An arginine on a loop of the target, flanked in sequence by a short helix carrying a valine and a glutamate, marked the site explored here. The target was a zinc/iron-chelating domain-containing protein from Thermoprotei, or possibly one domain of it, and the binder was an 87-residue helical minibinder. Every structure and every effect on binding came from computation, not experiment.

Target: MLSILENNEFCKKCGRCCINTEMILTVEDIQRLASLGYRVEDYAEYRDGYLRLRNIDGHCIFYDPASGLCRVYKYRPIGCRLYPIVFYVDFEGVTVDEYCPQSHLITKEDLRKALKLRDRILRGLIKA

Starting binder: QSVKEILRKAIERFKEKGYTEIVSSLEKVLEKISDDSSKKEFISELRKLSMSVRAELIVMAKNKSLSDIFGDGYGKEFAKLILELNQ

The two are predicted to dock like this:
């Protein structure tokens, strides 16, 4: 599974991408989290046309503000693994979210890798 | 073959495989449709199911797990209906 900033110690302590998350969940994400025993009701909500990660108190349900860590870091949804690379709403391209303090580390090669996942993400979208 | 007959077969197969929560949910849909119900009416009832059950059915339809569960033509017909739900 592609992970752009996974090995970064700053990223593990940052948590910005977990604040008021808008990450869309795919079929593969649901299957991966189900292998850990999570049900969709545990972590998701239907919002703005897609199944997405749910927030509690302004952050992702999986984010632990006390530790600053994601409880499911190794099993993160595809959107979280690609962040700060995000797809446009029509999924016809990608951009870099400058909200991430490390957005400047994203290379053209990273963008190409993310685009290769476009069809896989589209096939996995849950809209009902 | 009516949507009600497709649903009855789906419930039977899910029972055989032990999908208790899906079975319970689909039985409620079965109570609400008739032998002459349209696909649209059936899909409308499916939308009233819990988010978890709807998502699980869509996952199964998209990853071809329904073929493994059913092993017959009813599985394909049911999968088509579930995929329409996700339209």
């Amino acid at each position: 599974m592609l992970s752009i900033l996974e090995n970064n110690e700053f990223c593990k302590k940052c948590g910005r991408c977990c604040i008021n998350t808008e990450m869309i969940l795919t079929v593969e994400d649901i299957q991966r989290l189900a292998s850990l025993g999570y049900r969709v009701e545990d972590y998701a909500e239907y919002r703005d046309g897609y199944l997405r990660l749910r927030n509690i108190d302004g952050h992702c349900i999986f984010y632990d503000p006390a530790s600053g860590l994601c409880r499911v870091y190794k099993y993160r949804p595809i959107g979280c693994r690609l962040y700060p690379i995000v797809f446009y709403v029509d999924f016809e391209g990608v951009t870099v979210d400058e909200y991430c303090p490390q957005s400047h580390l994203i290379t053209k090669e990273d963008l190409r890798k993310a685009l290769k996942l476009r069809d896989r993400i589209l096939r996995g979208l849950i809209k009902a | 073959q009516s949507v009600k007959e497709i649903l009855r077969k789906a419930i039977e197969r899910f029972k055989e495989k032990g999908y208790t929560e899906i079975v319970s949910s689909l039985e409620k849909v079965l109570e609400k449709i008739s032998d002459d119900s349209s696909k649209k009416e059936f899909i409308s009832e499916l939308r009233k199911l819990s988010m978890s059950v709807r998502a699980e059915l869509i996952v199964m339809a998209k990853n071809k797990s329904l073929s493994d569960i059913f092993g017959d033509g009813y599985g394909k017909e049911f999968a088509k209906l579930i995929l329409e739900l996700n339209q």

The binder's fourth helix supplied most of the initial contacts, while its sixth met the target's C-terminal tail. Each round was compared with the reference, the best design up to that point.

The first round, R54E/A55N/K62L, altered the fourth helix. Binder Arg54 had hydrogen-bonded to the backbone of target Ala128, Ala55 had rested on target Val40, and Lys62 had touched target Val27 while bonding to the backbone of Arg123 and Leu125. In a word, the prediction was worse, and by far. No reliable pose emerged. Removing both positive side chains from the tail may have mattered, as may putting a polar group against Val40.

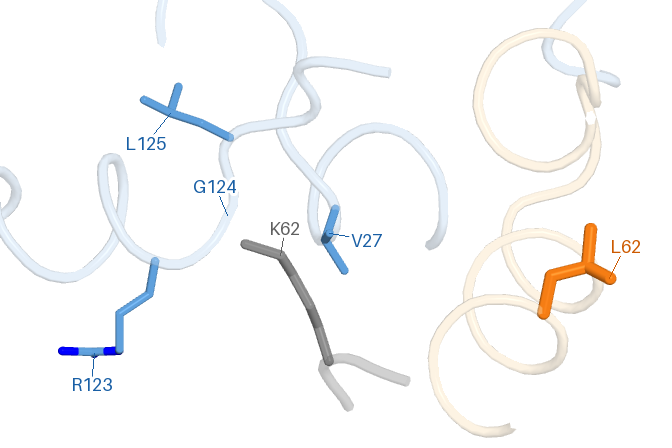
K62L overlaid on the earlier pose near target Val27, Arg123 and Leu125, with the old side chain gray, the new one orange and target residues blue. Each close-up shows one of several predicted models, with close polar atoms joined by dashes; the description keeps to bonds found in a majority of the models.

Round two tried M51K/S52N/K62Q. Binder Met51 had lain across target Val40, Glu41, Ala44, Glu45 and Leu51, Ser52 had bonded to target Arg39 and touched Glu41, and Lys62 held its original contacts. With these mutations, predicted binding fell steeply. The model could not place the binder with confidence. Lysine on a partly hydrophobic patch was a plausible cost, though it was not tested alone.

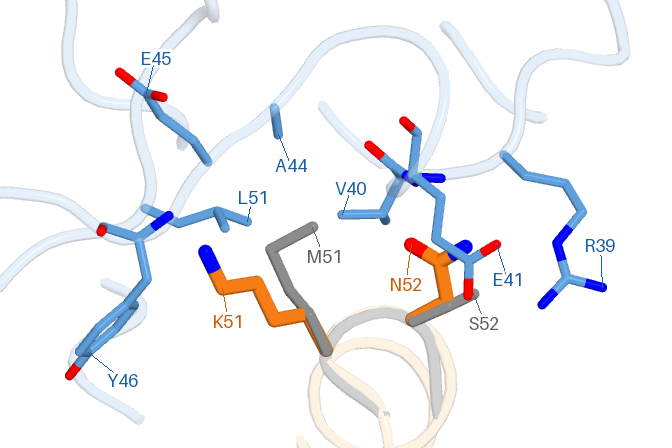
M51K/S52N overlaid on the earlier pose near target Arg39, Val40, Glu41 and Leu51.

S52V/K62L came next, replacing the serine bonded to target Arg39 and the lysine bonded to the target's tail. The outcome was a predicted gain in binding, and this became the reference. The pose shifted: Val52 met target Val40 and Glu41, and Leu62 met Gln31. Binder Tyr19 settled against Arg39 as Glu21 lost its salt bridge there, and Met51 traded Val40 and Glu41 for Tyr50 and Ile126. Nonpolar packing apparently repaid the lost polar bonds, which suggested that K62L alone did not explain round one.

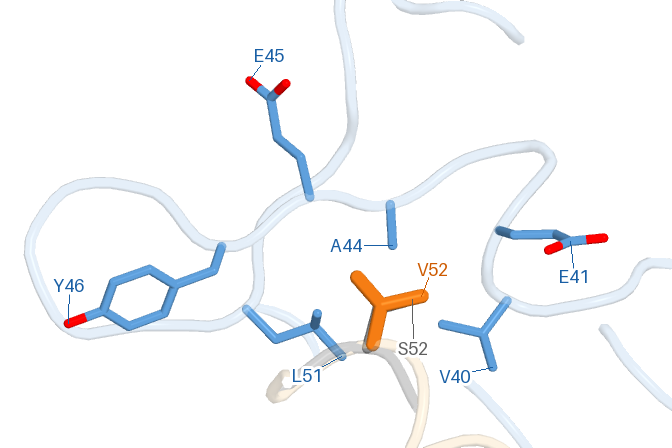
S52V near target Val40 and Glu41, with the old binder overlaid on the new pose.

Round four made E56H/N86R. In the shifted pose, binder Glu56 lay against target Arg39 and Val40 and bonded to the Val40 backbone, while Asn86 only grazed target Leu125 and Lys127. Judged against the reference, the modelled hold was far looser. No trustworthy pose remained. A carboxylate suits a backbone NH beside an arginine, so its loss was a reasonable suspect.

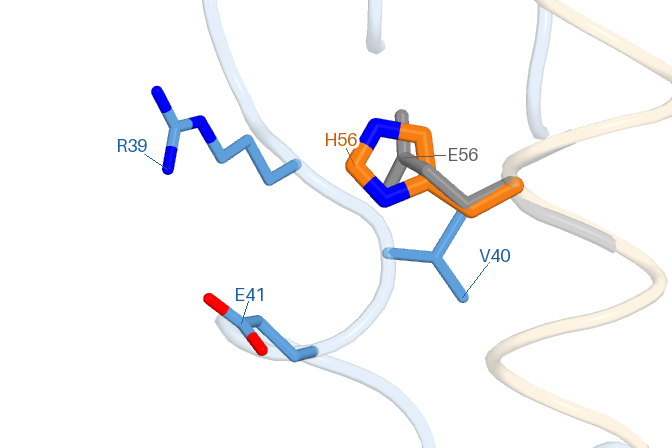
E56H overlaid on the earlier pose near target Arg39, Val40 and Glu41.

A55E/E56K/L62F changed that glutamate again, along with binder Ala55, which touched target Val40 and Ile126, and Leu62, which touched Gln31. The computed effect on binding was strongly detrimental. The placement was too uncertain to read contacts from, but a charge between hydrophobic residues and a lysine beside target Arg39 both looked unfavorable.

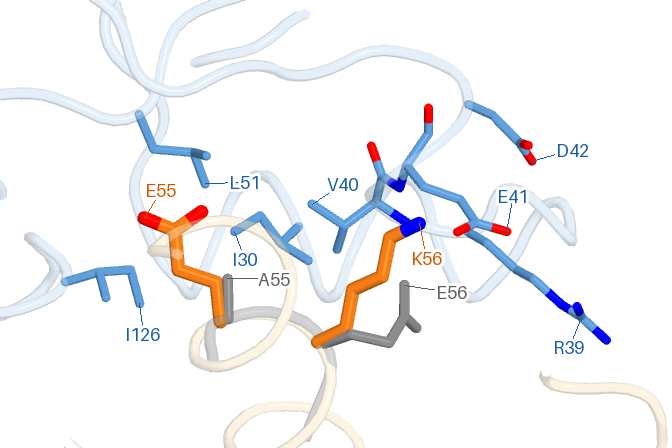
A55E/E56K overlaid on the earlier pose near target Arg39, Val40 and Ile126.

Round six, A55L/E56K/N86D, revisited the alanine on target Val40 and Ile126, the glutamate at the Val40 backbone and the asparagine skimming the tail. Versus the reference, the variant was predicted to be much the weaker binder. Again no dependable pose was found. Leucine may have crowded the interface, although the charge reversal shared with the previous round could have sufficed.

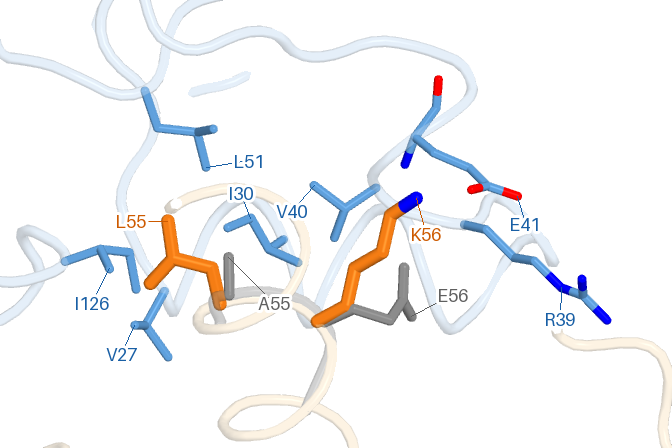
E56K/A55L overlaid on the earlier pose near target Arg39, Val40 and Ile126.

M51P/R54K followed. Binder Met51 now touched target Tyr46, Tyr50, Leu51 and Ile126, and Arg54 bonded to the backbone of target Lys127. The prediction, in a word, was better, and both mutations were carried forward. Pro51 sat against Tyr46 and Ala128, and Lys54 preserved the backbone bond. Proline usually strains a helix, but its ring can pack well against an aromatic one, which may have helped here.

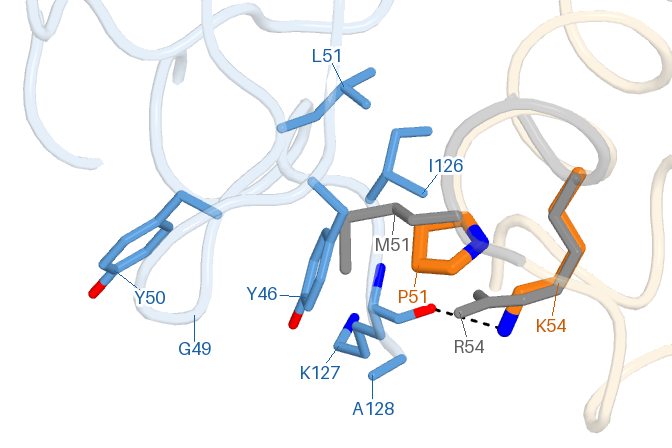
M51P/R54K near target Tyr46, Lys127 and Ala128.

Round eight applied Y19H/P51A to the loop tyrosine lying on target Arg39 and the proline touching target Tyr46 and Ala128. Predicted binding went down. His19 made no lasting contact, and Ala51 kept only Tyr46. Both smaller side chains gave up packing, so either could have been responsible.

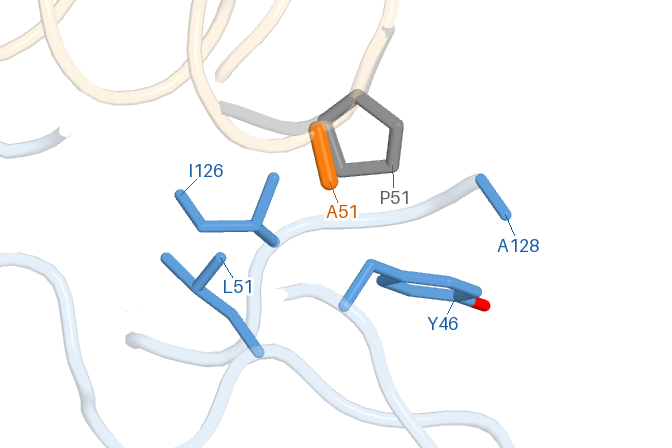
P51A near target Tyr46 and Ala128.

S37P/K64G changed binder loop residues that had no persistent contact with the target. The result was a computed gain in binding, giving a new reference. Neither new residue engaged the target, but binder Asn86 now bonded to the backbone of target Leu125 and Lys127, while Asn63 lost a hydrogen bond to target Gln31. Altered loop geometry may have repositioned the helices, though the contacts did not establish a cause.

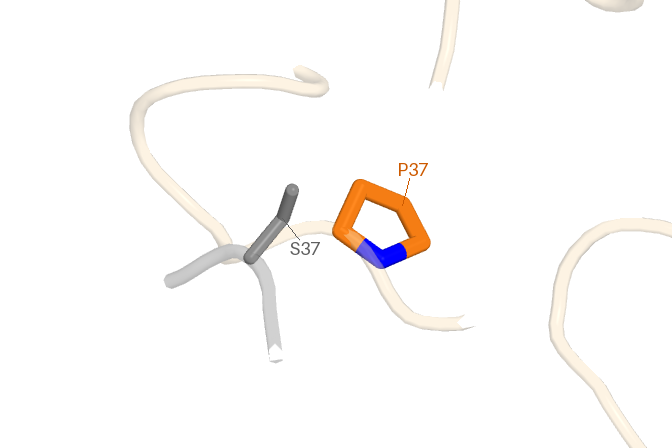
S37P, with no target residue close enough to draw.

Round ten was K17V/E56H. The backbone of binder Lys17 had bonded to target Arg39, and Glu56 had touched Arg39 and Val40 and bonded to the Val40 backbone. Against the reference, the predicted grip was far looser. His56 still touched Val40 and bonded to Glu41, but Val17 scarcely reached Arg39. Binder Gly18 lost its backbone bond to that arginine, and Val52 left Val40. The network around Arg39 seemed to have come apart.

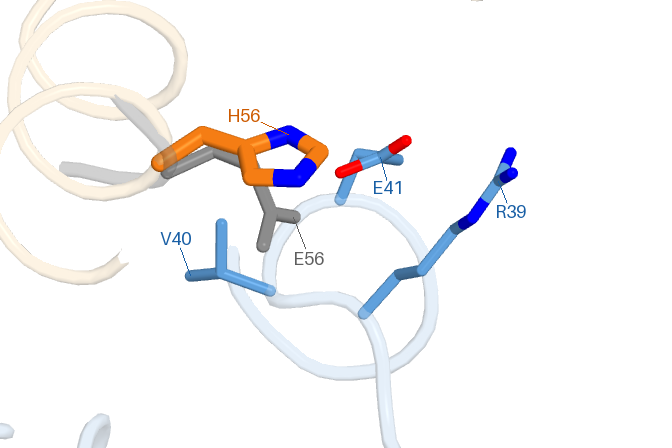
E56H near target Arg39, Val40 and Glu41.

E21Y/P51W replaced binder Glu21, which pressed against the like-charged target Glu41, and Pro51, on target Tyr46 and Ala128. The modelled effect was severely detrimental. The complex had no convincing pose. Removing the repulsion should have been welcome, so the bulk of one or both rings was the likelier problem.

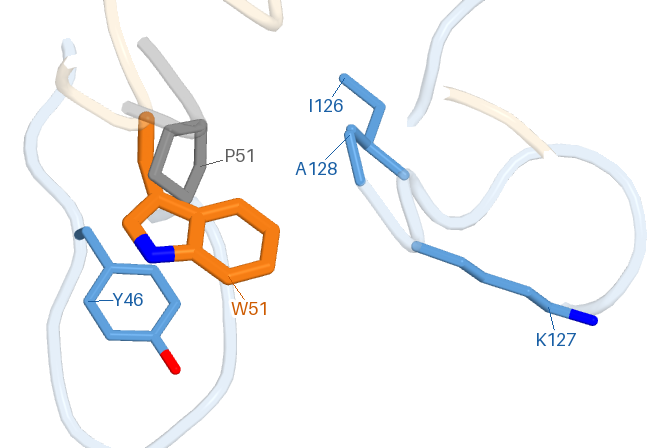
P51W near target Tyr46, Ile126 and Ala128.

Round twelve, P51L/Q87I, changed the same proline and the binder's terminal glutamine, which brushed target Lys127. The variant was expected to be a weaker binder than the reference. Leu51 kept Tyr46 and Ala128 and added Ile126, but binder Ala55 lost Ile126, and Ile87 remained peripheral. Leucine may simply have displaced a useful contact.

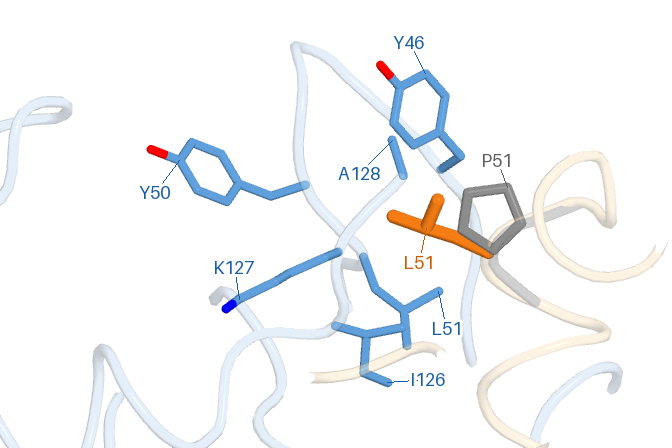
P51L near target Tyr46, Ile126 and Ala128.

A55S/L62F addressed the alanine on target Val40 and Ile126 and the leucine on target Gln31. Summed up briefly, the prediction was far worse. Ser55 retained the same neighbors, and Phe62 kept Gln31 while adding Val27, so the contacts did not explain the drop. A hydroxyl in hydrophobic surroundings or an oversized ring might have done it.

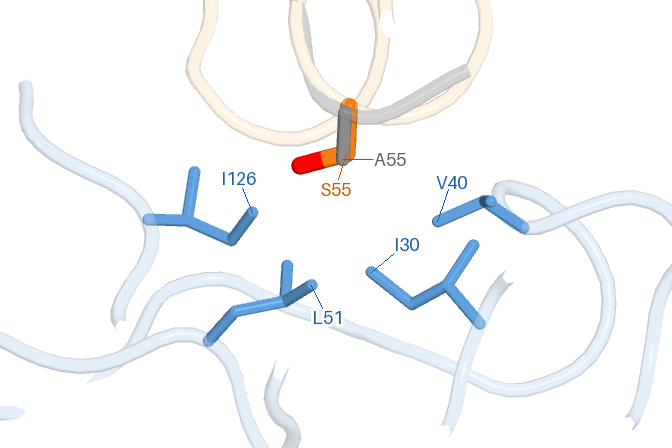
A55S near target Val40 and Ile126.

Round fourteen tried V59Q/N86V. Binder Val59 had packed against target Ile30 and Gln31, and Asn86 had bonded to the backbone of target Leu125 and Lys127. With these applied, computed binding declined. Gln59 kept only Ile30, and Val86 had no stable contact. Valine has no side-chain amide to offer the tail, and glutamine probably fitted the target helix less snugly.

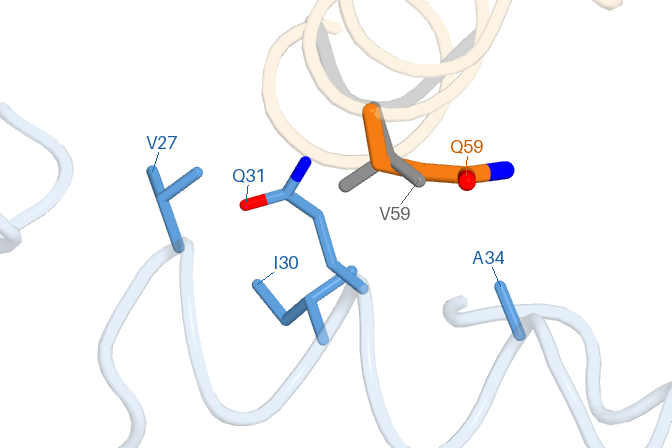
V59Q near target Ile30 and Gln31.

K17E/N86V changed that asparagine again, together with the lysine whose backbone bonded to target Arg39. The outcome was a predicted loss of binding. Glu17 preserved the backbone bond, whereas Val86 merely grazed target Arg123. With the previous round, this pointed to the value of Asn86, without isolating it.

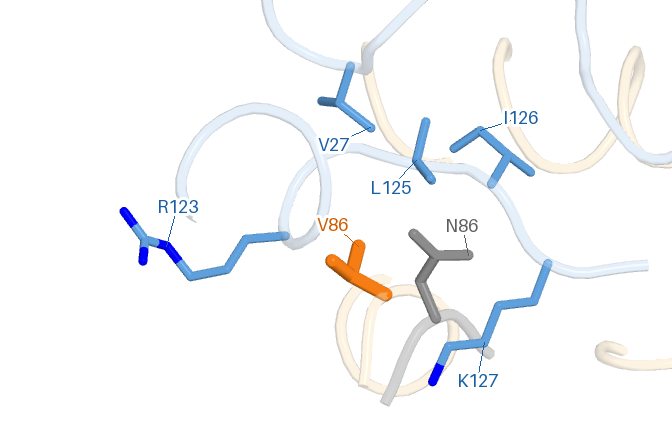
N86V near target Arg123, Leu125 and Lys127.

Round sixteen made K15R/E21K/D68E. Binder Lys15 and Asp68 had no regular target contact, while Glu21 sat against target Glu41. Relative to the reference, the modelled hold was firmer, and all three mutations were kept. Lys21 packed against Glu41 without the like-charge clash, and binder Glu56 gained a bond to the Glu41 backbone. Arg15 and Glu68 stayed out of contact, making the charge reversal the most plausible, though unproven, cause.

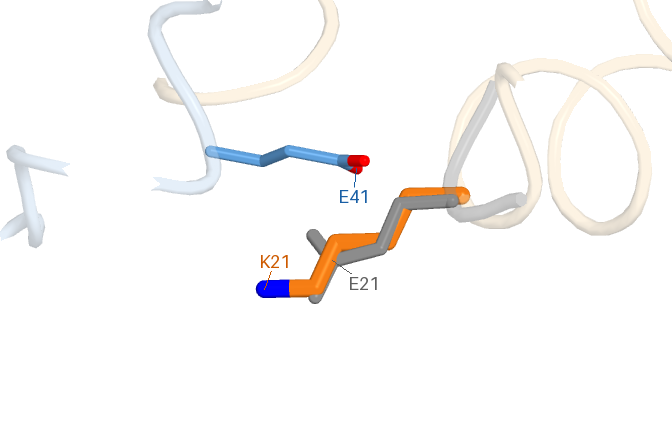
E21K near target Glu41.

P51W/E56D replaced the proline on target Tyr46 and Ala128 and the glutamate that touched Arg39 and bonded to the backbone of Val40 and Glu41. The predicted effect was heavily detrimental. Trp51 spread over Val40, Ala44, Glu45, Tyr46 and Leu51, but Asp56 lost the backbone bonds and sat near the like-charged Glu41. Binder Lys17, Gly18 and Tyr19 all lost Arg39, despite new contacts from Leu62 and Asn86 elsewhere. Aspartate may have been too short, or tryptophan may have levered the binder aside.

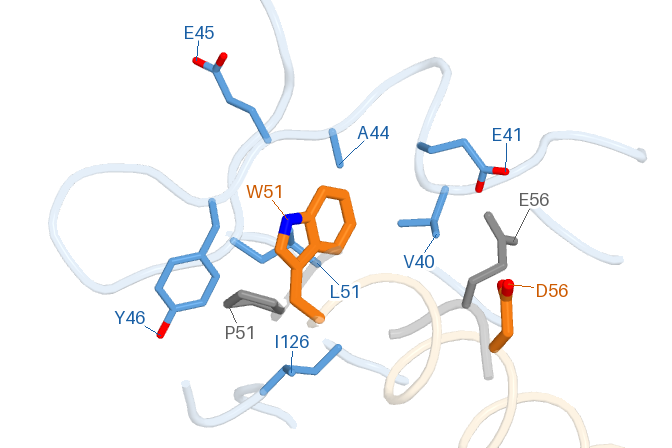
P51W/E56D near target Val40, Glu41, Tyr46 and Leu51.

The best design was that of round sixteen, carrying K15R/E21K/S37P/M51P/S52V/R54K/K62L/K64G/D68E. It was predicted to bind far better than the start, with a confidently modelled interface.

Final binder: QSVKEILRKAIERFREKGYTKIVSSLEKVLEKISDDPSKKEFISELRKLSPVVKAELIVMALNGSLSEIFGDGYGKEFAKLILELNQ

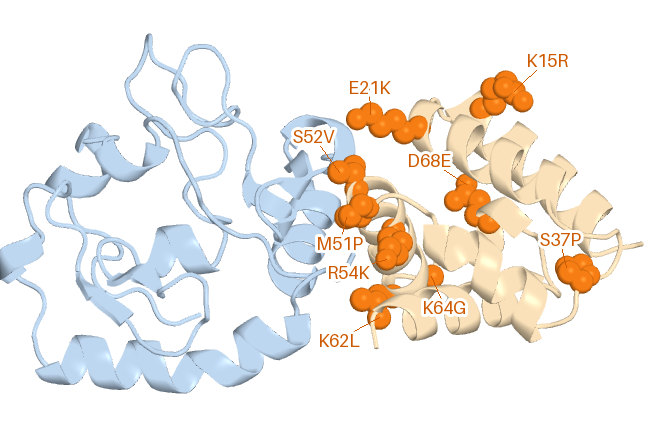
The final complex, with the target pale blue, the binder pale orange and side chains that differ from the start as orange spheres.

The predictions favored a binder that cradled target Arg39 with the backbone of residues 17 and 18 and the ring of Tyr19, while Glu56 bonded to the backbone of target Val40 and Glu41. Every variant lacking Glu56 fared far worse, although each carried other mutations too. Beside target Glu41, lysine was preferred to glutamate at binder position 21.

Along the fourth helix, the predictions favored compact nonpolar side chains: Pro51 on target Tyr46 and Ala128, Val52 on Val40, Ala55 on Ile126, Ile58 on Val27, Val59 on Ile30 and Gln31, and Leu62 on Gln31. The backbone of the target's tail was best served by hydrogen-bond donors, namely binder Lys54 and Asn86. Since no mutation was tested alone, the cautions remained inferences: avoid large aromatics at binder positions 51 and 62, polar or larger residues at 55, glutamine at 59, valine at 86, and any shortening or charge change at 56.